Target, a tetratricopeptide repeat protein from Nostoc: MAIRLTDTPKVPTLTAEDFFNQGLDKQKKGDLQGAITAYTEAIRLNPNFAPAYYNRGVVRTELGDKKGAITDLQQAADIFKQQGKIEDYQKALEIINQLQK

Starting nanobody: QVQLQESGGGLVQAGGSLRLSCAVSGISFWLAIMYWYRQAPGKQRELVAIITSDGRTKYADSAKGRFTISRDNTKNTVYLQMDNLKPEDTAVYYCNADYAFLSYWGQGTQVTVSS

The site was largely helical. At the start, the binder's CDR3 lay against a mostly nonpolar patch including target Phe20, Pro51, Tyr54 and Phe80, and also reached target Glu62 and Lys91. CDR1 touched target Thr61, Ile95, Gln98 and Leu99, while CDR2 faced target Glu94. Numbering is sequential along each chain, not by an antibody scheme. Every structure and change in binding was predicted rather than measured.

## Mutant 1: L31W/Y99R

The L31W/Y99R mutant's engagement with the target likely faded sharply. Binder Leu31 had rested against target Thr61 and Ile95, and binder Tyr99 had touched target Val58 and hydrogen-bonded to Glu62. The mutant could not be placed reliably, so crowding by tryptophan and loss of the tyrosine ring both remained possible causes.

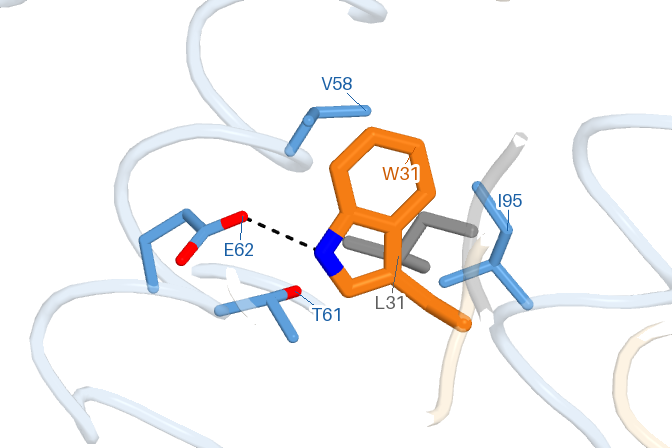
L31W near target Thr61 and Ile95, with the old side chain gray, the new one orange and target residues blue. In every panel, a dashed line is a polar contact in that particular model; the description keeps to bonds found in a majority of the models.

## Mutant 2: R56Y

Benchmarked against the running best, R56Y ranked far lower for predicted binding. In the binder's CDR2, Arg56 had formed a salt bridge with target Glu94, whereas tyrosine found no lasting contact. As the only replacement, it suggested that a positive charge beside this glutamate mattered greatly.

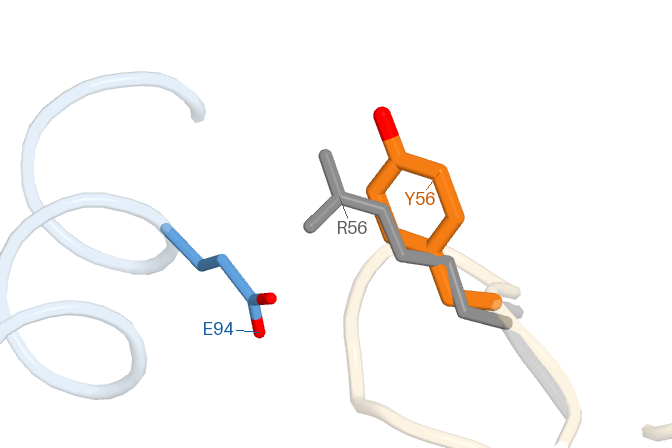
R56Y beside target Glu94.

## Mutant 3: D98E

As a result of D98E, predicted affinity was gained, and this mutant became the running best. Binder residue 98, in CDR3, kept its salt bridge to target Lys91. Nearby, binder Ala100 gained contact with target Tyr54 and Asn55, and the backbone hydrogen bond to Asn55 passed from Ala100 to binder Phe101. Glutamate's extra methylene may have let the loop settle while preserving the charge pair.

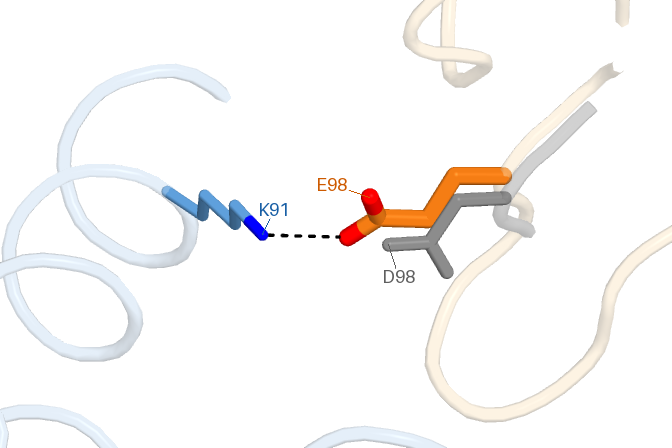
D98E beside target Lys91.

## Mutant 4: S28K/Y99R/Y104L

The modelled interaction made by S28K/Y99R/Y104L lost much strength against the running best. Binder Ser28 had only grazed target Glu62, Tyr99 had hydrogen-bonded to it, and Tyr104 had leaned on target Lys28. No dependable binding arrangement emerged, despite the positive charges added near a glutamate. Y99R was shared with the first mutant, making it a suspect, though it was never tested alone.

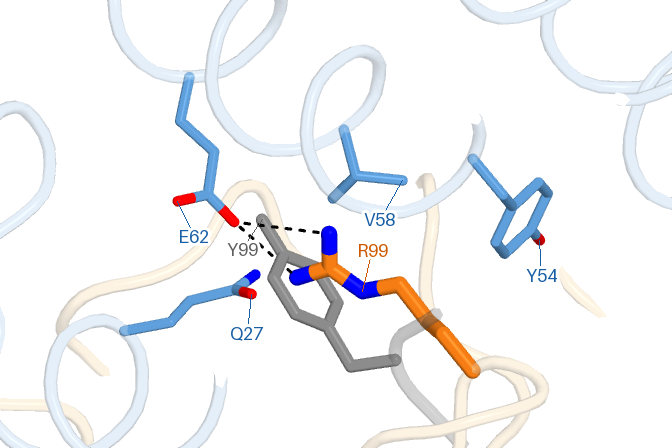
Y99R with target Gln27, Tyr54, Val58 and Glu62.

## Mutant 5: W30S/D54L/F101Y

The W30S/D54L/F101Y mutant's engagement likely intensified, and all three replacements were carried forward. Binder Ser30 gave up tryptophan's contacts with target Thr61 and Leu99 but made a backbone hydrogen bond to target Gln98. Binder Leu54 removed a negative charge beside target Glu94, bonded to it through the backbone, and reached target Asn97 and Gln98. Binder Tyr101 kept phenylalanine's contacts. Relief of charge repulsion was a plausible but unisolated cause.

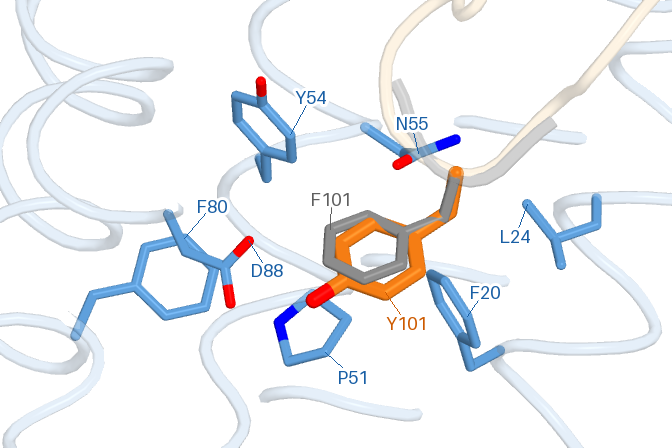
F101Y among target Phe20, Pro51, Tyr54, Asn55 and Phe80.

## Mutant 6: L31R/T52D

Against the running best, L31R/T52D ranked far lower for predicted binding. Binder Leu31 had nestled among target Thr61, Ile95, Gln98 and Leu99, and binder Thr52 had hydrogen-bonded to target Glu94. The mutant's placement was uncertain. A charge in leucine's largely nonpolar niche, or an acid facing Glu94, could each have been costly.

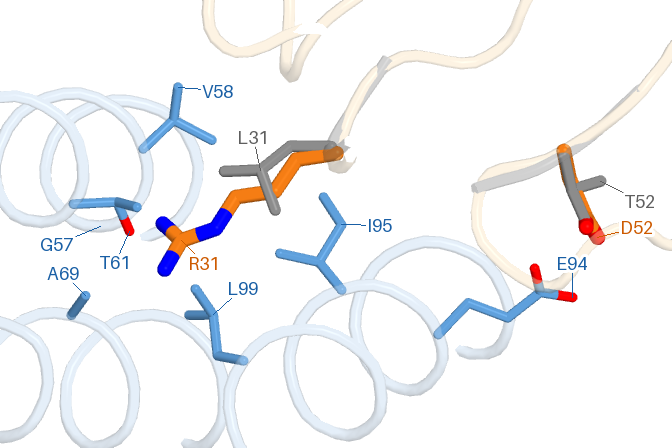
L31R/T52D laid onto the earlier design's pose, near target Thr61, Glu94, Ile95 and Leu99.

## Mutant 7: S28L/S53V

With S28L/S53V, predicted affinity rose, giving a new running best. In CDR1, binder Leu28 settled against target Thr61 and Glu62, which serine had scarcely reached. In CDR2, binder Val53 exchanged a backbone hydrogen bond to target Gln98 for one to Glu94 and fitted against Glu94, Ile95 and Gln98. Both larger, nonpolar side chains probably covered surface that serine left open, but their shares were not separated.

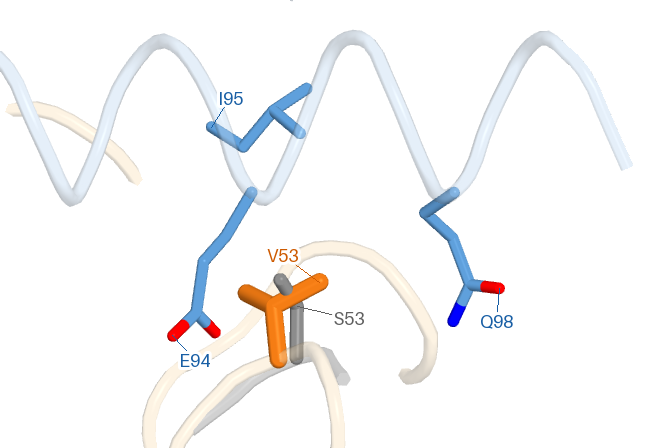
S53V against target Glu94, Ile95 and Gln98.

## Mutant 8: L31S/Y101V

The interaction made by L31S/Y101V was predicted to be much weaker than that of the running best. Both replacements shrank well-seated binder side chains: Leu31 by target Ile95 and Leu99, and Tyr101 in the patch around target Phe20. With no trustworthy model of the complex, the loss could not be assigned, although position 31 had again changed in a mutant that would not settle.

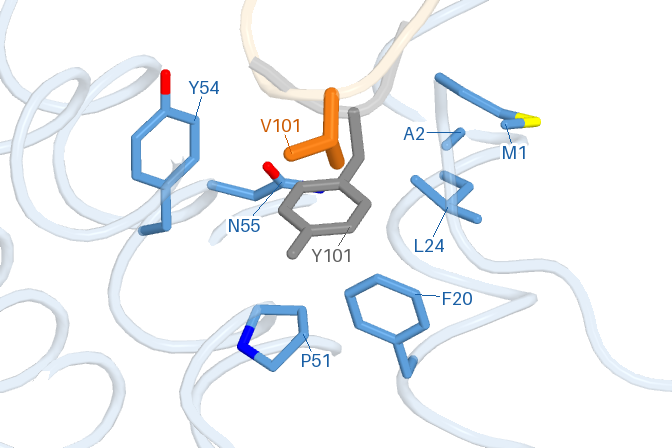
Y101V near target Phe20, Pro51, Tyr54 and Asn55.

## Mutant 9: L28I/Y101L

The L28I/Y101L mutant's engagement likely remained steady, and it was not adopted. Binder Ile28 kept leucine's contacts. Binder Leu101 still touched target Pro51, Tyr54 and Asn55 but lost Phe20 and Phe80, while the backbone bond to Asn55 returned to binder Ala100. An aromatic ring at 101 therefore appeared dispensable.

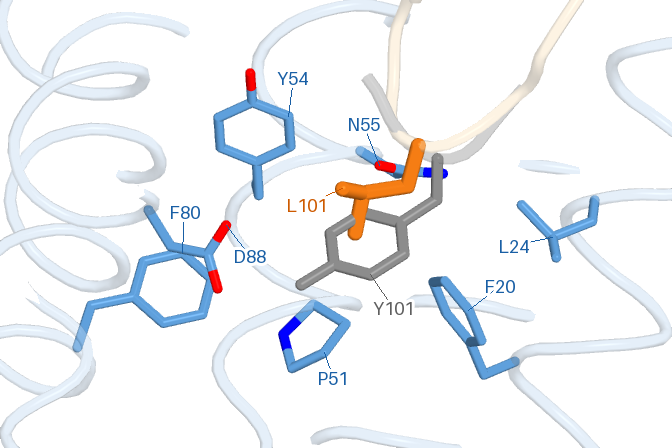
Y101L with target Phe20, Pro51, Tyr54, Asn55 and Phe80.

## Mutant 10: S30G

Benchmarked against the running best, S30G ranked about equally for predicted binding, so serine stayed. Binder Gly30 no longer nestled against target Gln98 but kept the backbone hydrogen bond to it, and binder Leu31 lost touch with target Leu99. The serine side chain seemed to add little.

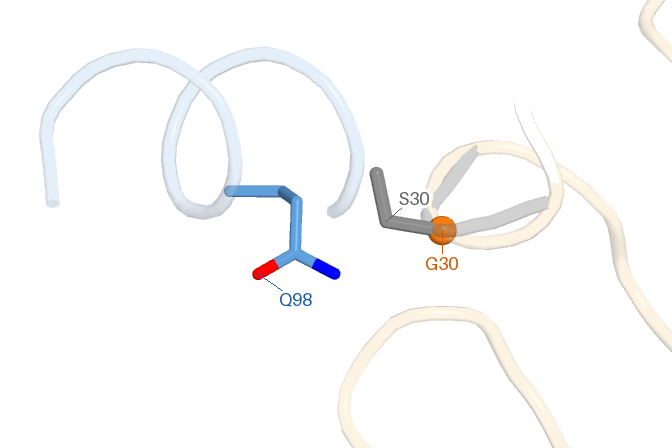
S30G beside target Gln98.

## Mutant 11: T52S/V53L/Y99H

As a result of T52S/V53L/Y99H, much predicted affinity was lost. Binder Ser52 lacked threonine's hydrogen bond to target Glu94. Binder Leu53 gained a backbone bond to target Gln98 but no longer lay against it, and binder Ser30 and Leu31 also lost contact there. Binder His99 kept the hydrogen bond to target Glu62 with less surrounding contact. Conservative replacements may together have loosened a close fit.

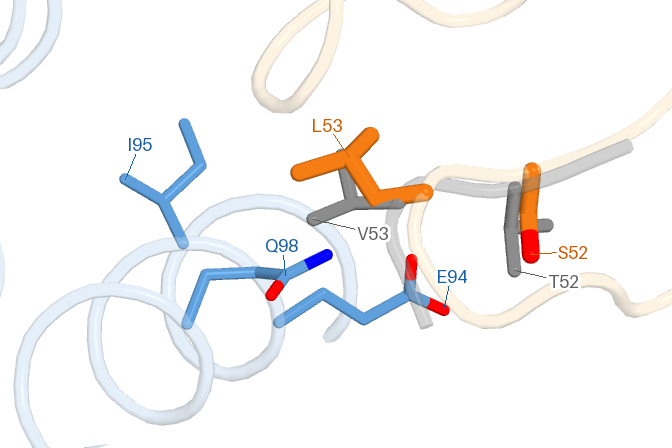
V53L and T52S with target Glu94, Ile95 and Gln98.

## Mutant 12: L28K/V53S/Y101F

The modelled interaction made by L28K/V53S/Y101F lost strength against the running best. Binder Lys28 touched target Thr61 but formed no salt bridge with Glu62. Binder Ser53 hydrogen-bonded to target Glu94 and Gln98, yet lost valine's snug fit, and binder Leu31 withdrew from target Gln98 and Leu99. Binder Phe101 matched tyrosine's contacts, pointing to positions 28 and 53 as the likelier causes.

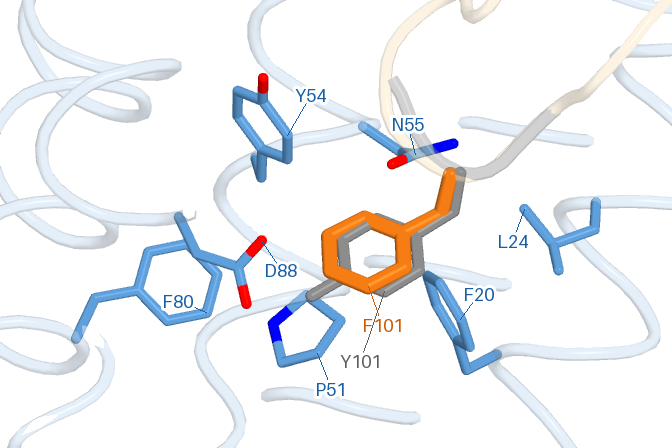
Y101F among target Phe20, Pro51, Tyr54, Asn55 and Phe80.

## Mutant 13: L54K/Y99F

The L54K/Y99F mutant's engagement likely faded greatly. The binder shifted, and its Lys54 merely brushed target Glu87, abandoning leucine's contacts with Glu94, Asn97 and Gln98. Binder Phe99, lacking a hydroxyl, kept target Val58 but lost Glu62, and binder Leu28 moved from target Thr61 and Glu62 to Ile95. Either replacement might have dislodged the binder.

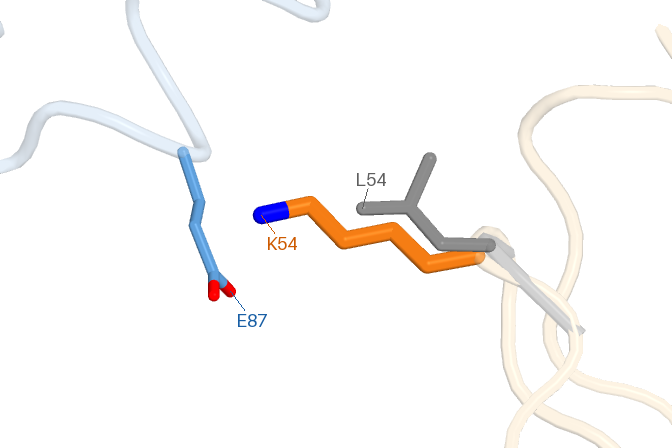
L54K near target Glu87, with the old binder laid onto the new pose.

## Mutant 14: L54N/A100L/Y101M

Compared with the running best, L54N/A100L/Y101M ranked far lower for predicted binding. Binder Asn54 held target Glu94 but lost Asn97 and Gln98. Binder Leu100 reached target Gln27 and Val59 while losing Tyr54, and binder Met101 retained only target Tyr54 and Phe80. The binder moved, perhaps because leucine overfilled alanine's space, though the other replacements may have contributed.

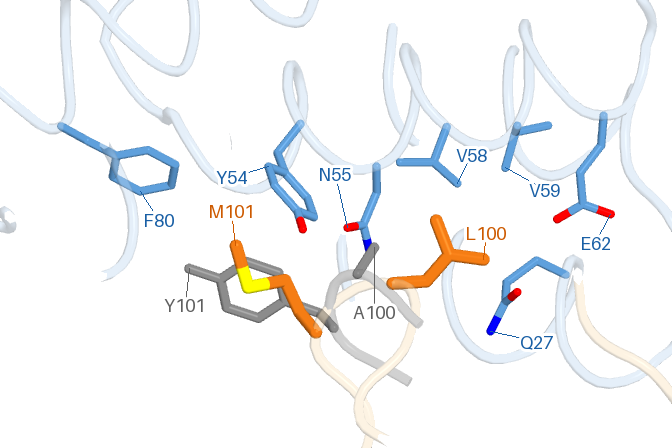
Y101M and A100L with target Gln27, Tyr54, Asn55, Val58, Val59 and Phe80.

## Mutant 15: L28I/I33V/Y101D

With L28I/I33V/Y101D, predicted affinity was neither gained nor lost, and the running best stood. Binder Ile28 again matched leucine, while Val33 lost isoleucine's contact with target Lys91. Binder Asp101 gave up target Pro51, Tyr54 and Phe80 but kept Phe20 and added a side-chain hydrogen bond to Asn55. That bond may have compensated, but the contacts did not fully explain this tolerance for charge.

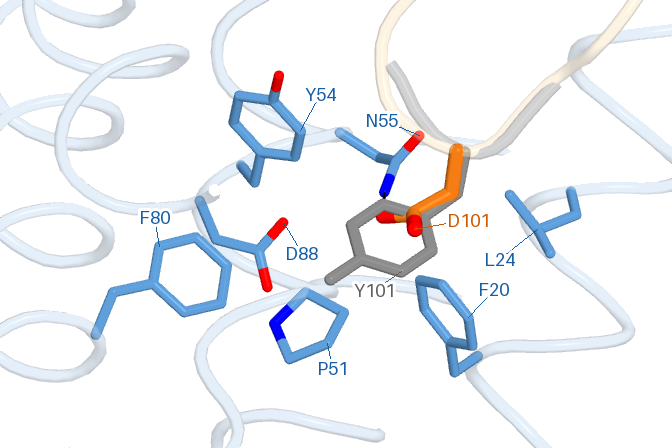
Y101D with target Phe20, Pro51, Tyr54, Asn55 and Phe80.

## Mutant 16: L28M/L54V/L102Y

The predicted interaction made by L28M/L54V/L102Y weakened relative to the running best. Binder Met28 preserved leucine's contacts. Shorter binder Val54 touched only target Glu94, and the backbone bonds to it from binder positions 53 and 54 disappeared. Binder Tyr102 kept target Leu24 and Lys28 but lost Gln27. A new hydrogen bond from binder Tyr101 to target Asp88 apparently did not offset these losses.

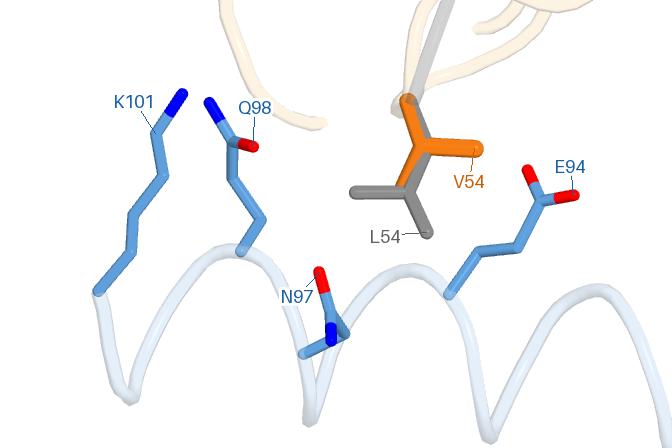
L54V with target Glu94, Asn97, Gln98 and Lys101.

## The design and the site

The overall best was mutant 7, carrying S28L/W30S/S53V/D54L/D98E/F101Y. Its predicted binding ranked far above the start, with a confidently modelled interface.

Final nanobody: QVQLQESGGGLVQAGGSLRLSCAVSGILFSLAIMYWYRQAPGKQRELVAIITVLGRTKYADSAKGRFTISRDNTKNTVYLQMDNLKPEDTAVYYCNAEYAYLSYWGQGTQVTVSS

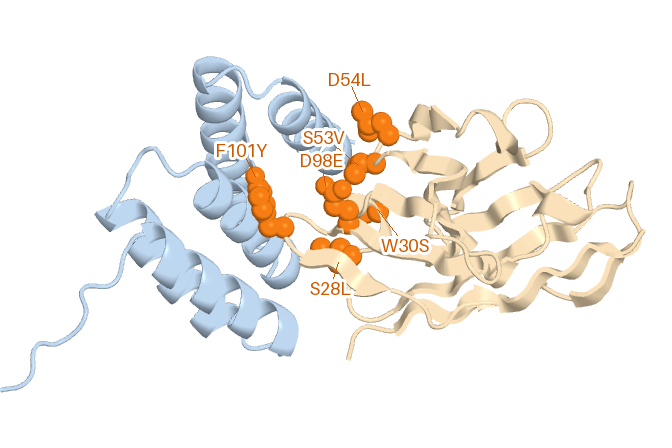
The final complex, with the target pale blue, the binder pale orange and side chains differing from the start as orange spheres.

The predictions favored two charge pairs, each supported by a single replacement: binder Arg56 with target Glu94, and binder Glu98, in preference to aspartate, with target Lys91. Around target Glu94, Ile95 and Gln98, they favored binder Thr52 as a hydrogen-bond donor, with nonpolar Val53 and Leu54. Near target Thr61 and Glu62, leucine or isoleucine suited binder position 28.

They also favored keeping binder Leu31 against target Ile95 and Leu99, and binder Tyr99 across target Val58 and Glu62. Every mutant altering either fared far worse, though always with other replacements present. Binder position 30 could be serine or glycine, and position 101 accepted leucine or aspartate as well as an aromatic ring. On the more tentative evidence of combined replacements, the things to avoid were acids facing target Glu94, lysine at binder positions 28 or 54, and extra bulk at binder position 100.